The site examined here poses a problem of mixed chemistry: hydrophobic side chains on a helix and neighbouring strands lie among charged groups and exposed backbone. A binder has to cover the greasy parts without leaving polar groups buried and unpaired. The target is an AsnC/Lrp ligand binding domain-containing transcription regulator from unclassified Chloroflexota, and the binder is a nanobody, which presents three loops, CDR1 to CDR3.

Target sequence: MGLRAYFLVTLGDHMEQHKSIDMVRQLEEMPEVDFVDPVIGRRDMVIMVVAPVTVQATANKIRAREGIKDLEVLRVVSMLEHHHPSKREPVRVLVPSSV

Starting nanobody: EVQLLESGGGLVQAGDSLRLSCAASGRPLILLRMGWFRQAPGKEREFVAAINLLRGSTYYADSVKGRFTISRDNAKNTVYLQMNSLKPEDTAIYYCAAARGSGGFLGNSASPYLYWGQGTQVTVSS

All structures and outcomes here are computed, with binding judged from modelled interfaces rather than measured. Numbering runs sequentially along each chain, not by an antibody scheme. Mutations are always in the nanobody, and each trial is compared with the working design, the best so far.

## Trial 1: Three neighbours in CDR1

The starting nanobody has no reliably modelled position on the target, so its Pro28, Ile30 and Leu31 have no known partners. What follows from P28I, I30L and L31I?

The result is a large predicted gain, and this becomes the working design. Leu30 nestles among the target's Leu11, Ser20, Pro38, Asp44 and Met45, while its backbone hydrogen-bonds to Gln17 and Ser20. Ile31's backbone also bonds to the target's Gln17, which Ile28 grazes. Leu30 looks like an anchor, though removing proline may also help the loop settle.

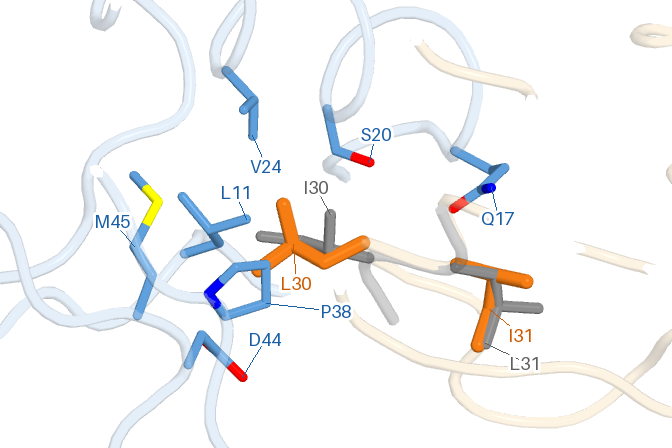
I30L and L31I near the target's Leu11, Gln17, Ser20, Pro38 and Met45, with old side chains gray, new ones orange and target residues blue. In every panel, a dashed line is a polar contact in that particular model; the text follows the consensus of the predictions, so the two can differ.

## Trial 2: Aromatic rings in two loops

The nanobody's Leu32 rests against the target's Ile21 and Pro38, and Leu53 against Ile21. How do L32Y and L53F fare?

Computed binding is essentially unchanged, and the working design stays. Tyr32 keeps both contacts, while Phe53's backbone bonds to the target's Arg25. The nanobody's Arg27 gains links to the target's Leu11 and Asp13, but Leu54, Arg55 and Arg100 each lose a contact. These shifts may cancel out.

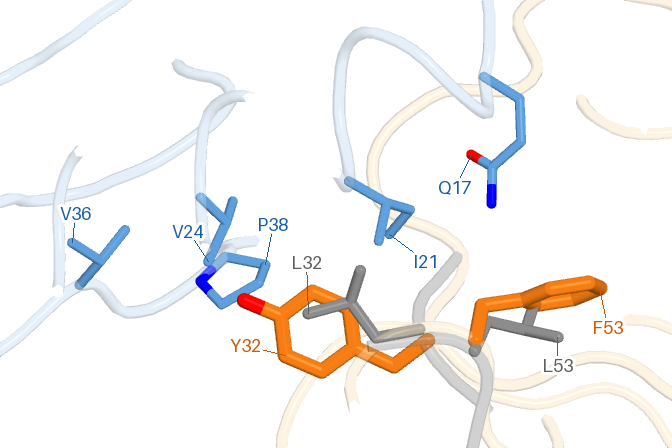
L32Y and L53F beside the target's Ile21, Val24 and Pro38.

## Trial 3: Positions 27, 32 and 58

The nanobody's Arg27 forms a salt bridge with the target's Asp44, Leu32 touches Ile21 and Pro38, and Thr58 has no steady partner. What do R27V, L32W and T58Y do?

They are predicted to impair binding severely, leaving no dependable binding mode, and are dropped. Valine cannot form the salt bridge, and tryptophan may be too bulky at position 32.

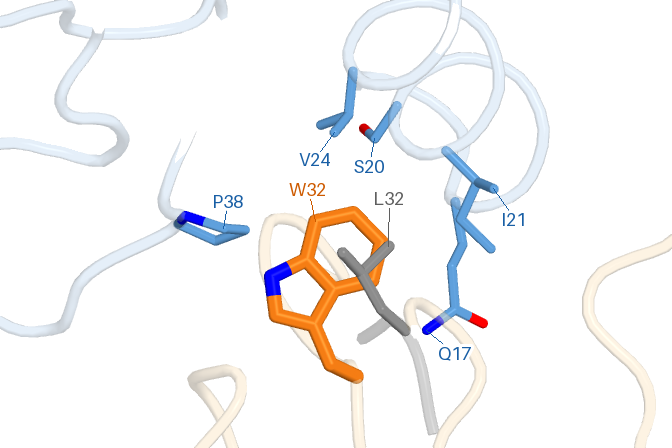
L32W near the target's Ile21, Val24 and Pro38.

## Trial 4: Tyrosine, serine and histidine

In CDR3, Arg100 pairs with the target's Asp44 and hydrogen-bonds to its Val39 backbone, while Ala99 makes no lasting contact. Leu32 still meets the target's Ile21 and Pro38. Where does combining L32Y, A99S and R100H lead?

It ranks far lower, with no clear placement, and is discarded. Since Tyr32 is tolerated in trial 2, suspicion falls more on His100, which is shorter than arginine and usually uncharged.

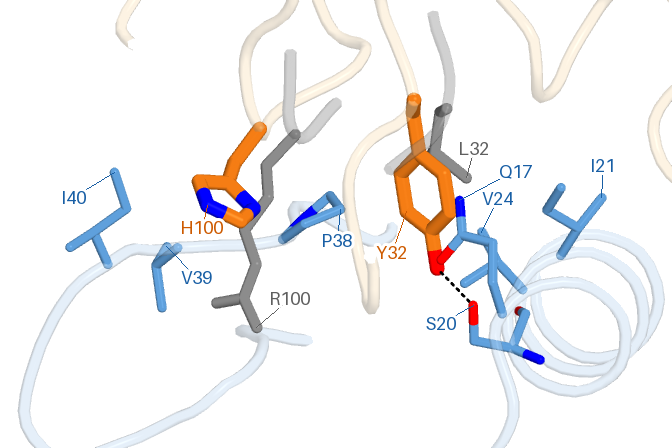
L32Y and R100H near the target's Ile21, Pro38, Val39 and Ile40.

## Trial 5: Rearranging charges

The nanobody's Leu29 lies against the target's Leu11, Met15 and Glu16, Arg100 links to Val39 and Asp44, and Tyr115 brushes Ile40. How does binding respond to L29K, R100N and Y115D?

Computed binding goes down sharply, the placement becomes uncertain, and none is kept. Losing the arginine's salt bridge while putting charges beside hydrophobic residues is a plausible cause.

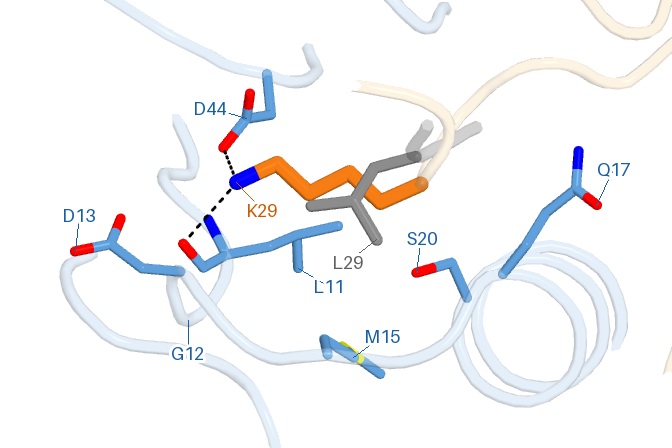
L29K near the target's Leu11, Asp13, Met15 and Asp44.

## Trial 6: Larger side chains in CDR2 and CDR3

The nanobody's Ser57, Gly103 and Gly104 have no steady contact with the target. What happens with S57W, G103M and G104L?

There is a large predicted loss, so the working design stands. Trp57 reaches Pro96 in the target's tail, Leu104 skims its Val91, and Met103 finds no partner. These contacts do not explain the loss, though the glycines may permit a loop shape that larger residues resist.

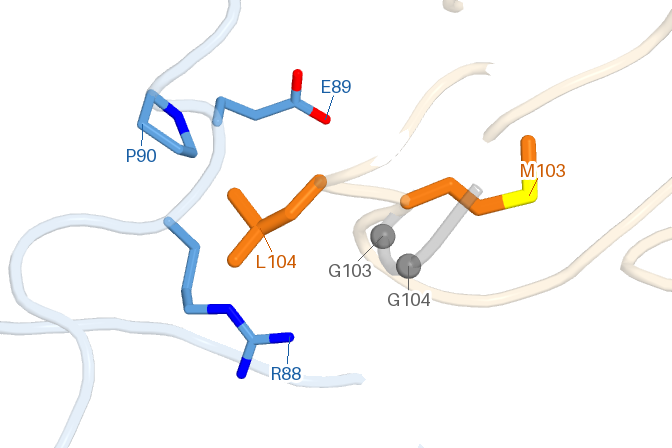
G103M and G104L near the target's Arg88, Glu89 and Pro90, with the old binder laid onto the new pose.

## Trial 7: Positions 53, 99 and 101

The nanobody's Leu53 touches the target's Ile21, Gly101 grazes Pro38, and Ala99 has no partner. How do L53F, A99S and G101T compare?

They are predicted to improve binding, and all three enter the working design. Phe53 lies on the target's Ile21, while Ser99 and Thr101 make no steady contact. The nanobody's Arg27 adds a salt bridge to the target's Asp13 and a hydrogen bond to its Leu11 backbone, as in trial 2. The benefit may therefore be indirect, and no single mutation can claim it.

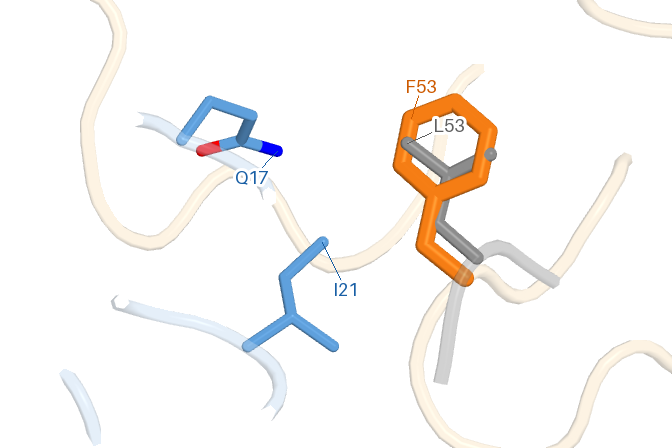
L53F beside the target's Gln17 and Ile21.

## Trial 8: Two amides in CDR3

Neither Ser102 nor Ala110 of the nanobody touches the target consistently. What comes of S102N and A110Q?

Computed binding goes up, and both are carried forward. Asn102 hydrogen-bonds to the target's Glu28 and Val36 backbone, and the nanobody's Arg100 and Tyr115 settle against the target's Ile40. Asparagine's longer reach probably lets it span helix and strand. Gln110 makes no steady contact, although its contribution is not tested separately.

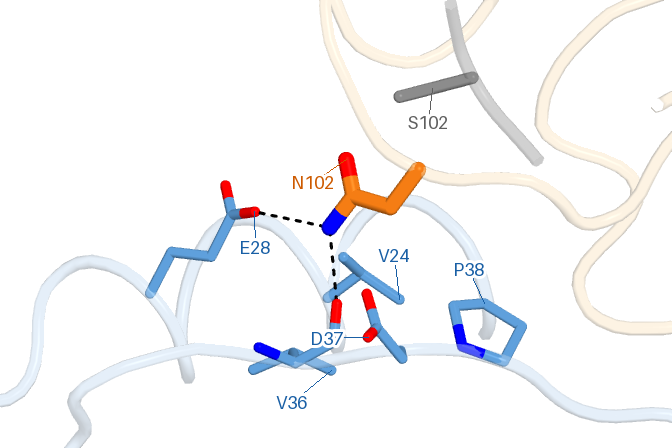
S102N near the target's Glu28, Val36 and Asp37.

## Trial 9: Hydrophobic substitutions

The nanobody's Arg27 now engages the target's Leu11, Asp13 and Asp44, and Leu29 meets Met15 and Glu16. Leu54 leans on the target's Val24 and Arg25, with a backbone hydrogen bond to the latter. What is the effect of R27V, L29I and L54F?

The variant ranks far lower, lacks a trustworthy placement and is set aside. Valine forfeits all three of arginine's polar links, which could suffice, though the reshaped hydrophobic residues may contribute.

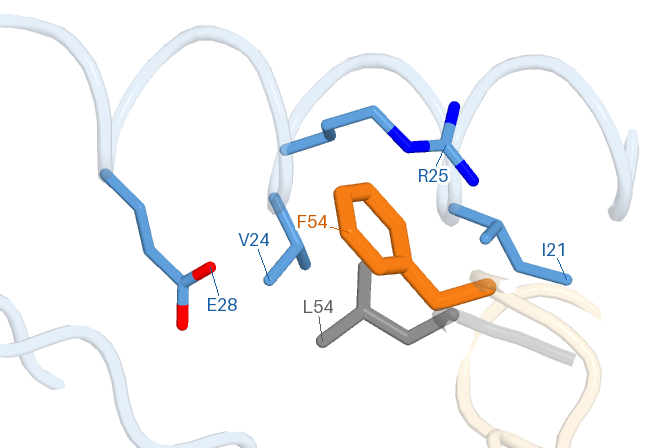
L54F near the target's Val24 and Arg25, with the variant laid onto the earlier design's pose.

## Trial 10: Tryptophan and histidine

The nanobody's Phe53 covers the target's Ile21. Arg100 lies along the target's Pro38 and Ile40 while bonding to Val39 and Asp44. How do F53W and R100H perform?

They are predicted to diminish binding greatly and are not kept. Trp53 and His100 preserve the hydrophobic contacts, but histidine makes neither polar link. Asn102 also loses both hydrogen bonds, and Arg27 its bridge to the target's Asp13. Surface contact apparently cannot replace this polar network.

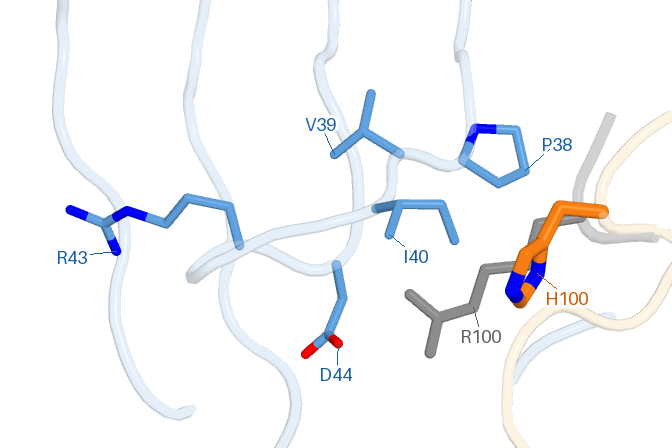
R100H near the target's Pro38, Val39, Ile40 and Asp44.

## Trial 11: Close chemical relatives

The nanobody's Arg27 links to the target's Leu11, Asp13 and Asp44, Leu30 sits in the pocket by Pro38 and Met45, and Leu114 touches Ile40. What do R27K, L30I and L114I bring?

They bring a large predicted loss and no settled binding mode, so the working design remains. Lysine keeps the charge but lacks arginine's broad hydrogen-bonding head. Isoleucine, the starting residue at position 30, branches nearer the backbone and may fit the pocket poorly.

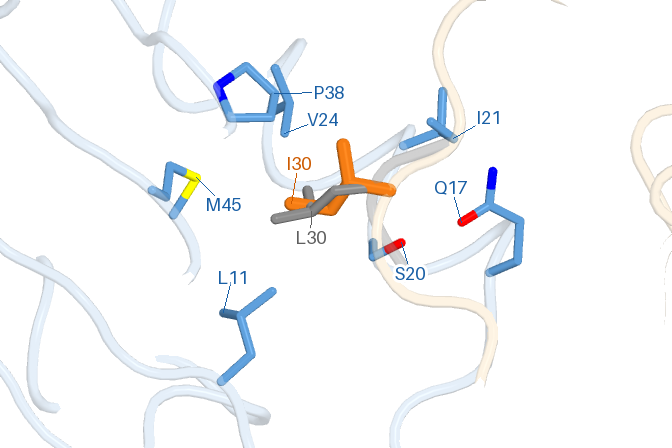
L30I among the target's Leu11, Ser20, Pro38 and Met45.

## Trial 12: An acid and a base

The nanobody's Leu54 contacts the target's Val24 and Arg25, and Asn102 bonds to Glu28 and Val36. L54E and N102K put opposite charges near the target's Arg25 and Glu28. What results?

Computed binding falls steeply, no reliable complex emerges, and both are rejected. Glutamate probably covers the target's Val24 poorly, and lysine may overshoot asparagine's partners.

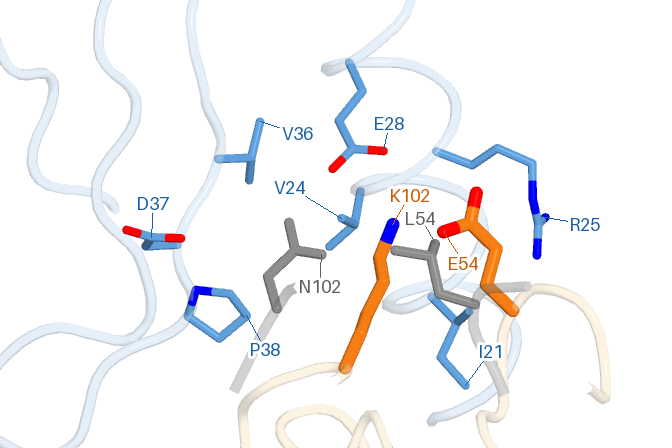
L54E and N102K near the target's Val24, Arg25, Glu28 and Val36, with the variant laid onto the earlier design's pose.

## Trial 13: Positions 28, 29 and 115

The nanobody's Ile28 rests on the target's Gln17, Leu29 on Met15 and Glu16, and Tyr115 on Ile40. How do I28Q, L29R and Y115I rank?

They rank lower and are not adopted. The nanobody shifts, with Gln28 bonding backbone to backbone with the target's Gln17, and Arg29 reaching Gly12, Met15 and Asp44. However, Ile115 loses contact, Arg27 releases the target's Leu11 and Asp13, and Arg100 releases Val39. The new arginine may compete with the existing ones.

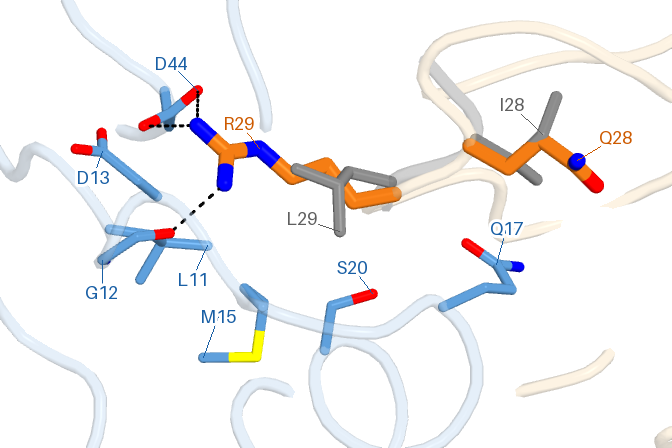
I28Q and L29R near the target's Gly12, Met15, Gln17 and Asp44, with the old binder laid onto the new pose.

## Trial 14: Trimming two side chains

The nanobody's Ile31 bonds to the target's Gln17 through its backbone, and Tyr115 touches Ile40. What happens under I31A and Y115F?

The pair is predicted to impair binding heavily, leaves the placement unresolved and is dropped. The contacts offer little explanation, since alanine keeps its backbone and phenylalanine its ring. Ile31 may help shape CDR1.

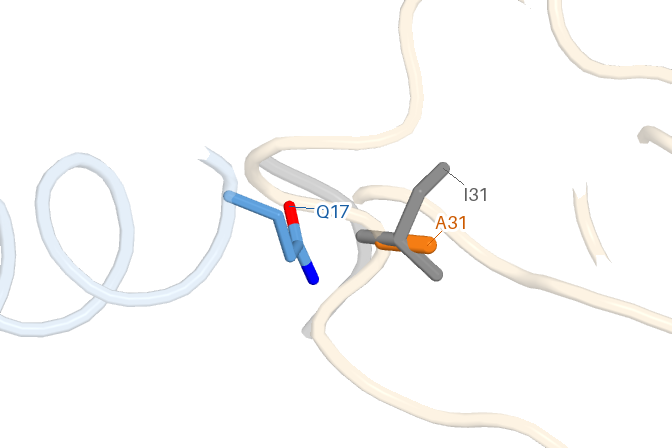
I31A beside the target's Gln17, with the variant laid onto the earlier design's pose.

## Trial 15: Three ring-bearing residues

The nanobody's Arg27 bridges the target's Asp13 and Asp44 and bonds to Leu11, Ile28 touches Gln17, and Leu54 meets Val24 and Arg25. Where do R27H, I28W and L54W leave binding?

The predicted loss is large, and the working design holds. His27 hydrogen-bonds to both aspartates without salt bridges, Trp28 stays on the target's Gln17, and Trp54 spreads onto Ile21. Phe53 loses that same Ile21, while Arg55 and Asn102 lose the target's Glu28. The added bulk seems to displace useful neighbours.

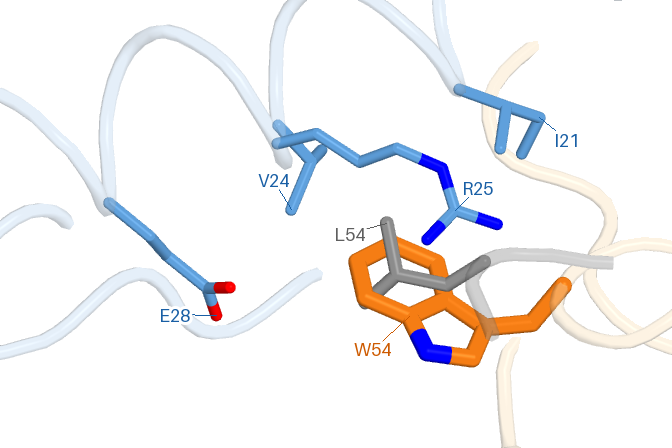
L54W beside the target's Ile21, Val24, Arg25 and Glu28.

## Trial 16: Positions 30, 100 and 114

The nanobody's Leu30 occupies its pocket, Arg100 runs across the target's Pro38, Val39 and Ile40 to Asp44, and Leu114 touches Ile40. What do L30F, R100S and L114I yield?

This variant ranks far lower, cannot be placed reliably and is discarded. Phenylalanine may overfill the pocket, and serine cannot reproduce arginine's reach or charge.

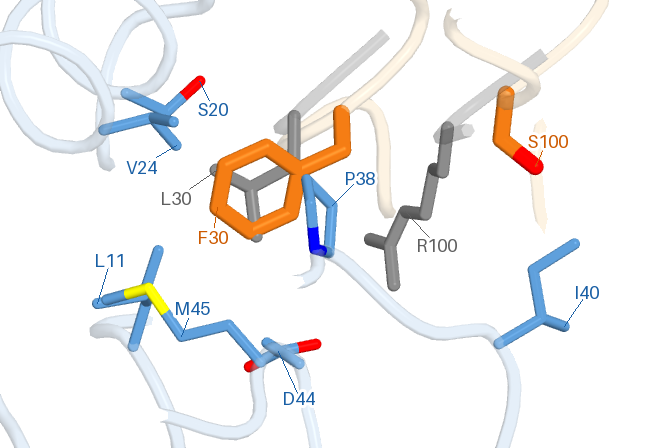
L30F and R100S near the target's Leu11, Pro38, Ile40, Asp44 and Met45.

## Trial 17: Threonine, valine and glutamine

The nanobody's Ile28 contacts the target's Gln17, Phe53 covers Ile21, and Arg100 pairs with Asp44. How do I28T, F53V and R100Q turn out?

Computed binding drops a long way, with no credible binding mode, and none is retained. Glutamine can donate hydrogen bonds but cannot form the salt bridge, and the two smaller residues probably cover less of the target's helix.

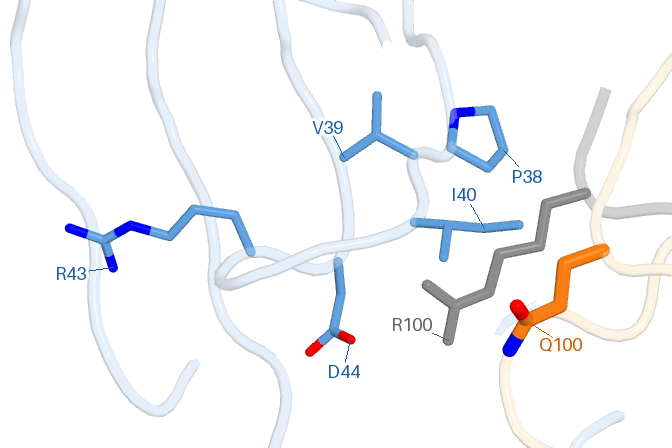
R100Q near the target's Pro38, Val39, Ile40 and Asp44.

## What the target wants

The best design overall comes from trial 8 and combines P28I, I30L, L31I, L53F, A99S, G101T, S102N and A110Q. It ranks far higher than the start and has a confidently modelled interface.

Final nanobody: EVQLLESGGGLVQAGDSLRLSCAASGRILLILRMGWFRQAPGKEREFVAAINFLRGSTYYADSVKGRFTISRDNAKNTVYLQMNSLKPEDTAIYYCAASRTNGGFLGNSQSPYLYWGQGTQVTVSS

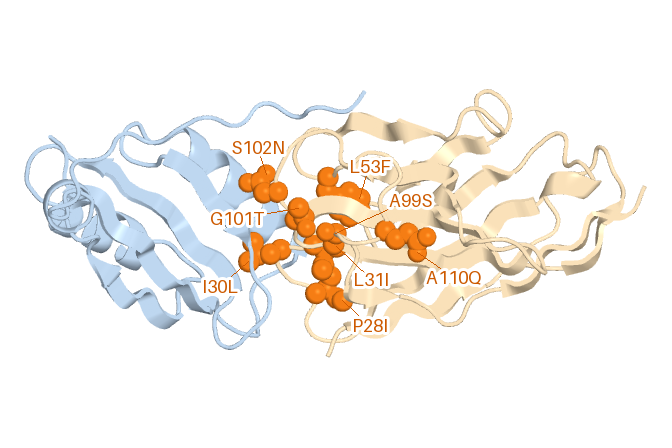
The whole final complex, with the target pale blue, the binder pale orange and side chains that differ from the start as orange spheres.

The predictions favor a hydrophobic CDR1 centred on Leu30, which fits among the target's Leu11, Pro38 and Met45, with backbone hydrogen bonds to Gln17 and Ser20. In CDR2, they favor Phe53 and Leu54 over the target's Ile21, Val24 and Arg25. CDR3's Leu114 and Tyr115 cover the target's Ile40.

Around these contacts, the models prefer precise polar partners. The nanobody's Arg27 and Arg100 share the target's Asp44 and bond to its backbone, with Arg27 also reaching Asp13. Arg55 and Asn102 meet the target's Glu28, and Asn102 also bonds to its Val36 backbone.

The predictions disfavor replacing Arg27 or Arg100, reshaping Leu30, putting charge at nanobody positions 29 or 54, and adding bulk at 54 or at Gly103 and Gly104. Because every trial combines mutations, these preferences are inferences, best supported where losses recur, as they do for Arg27 and Arg100.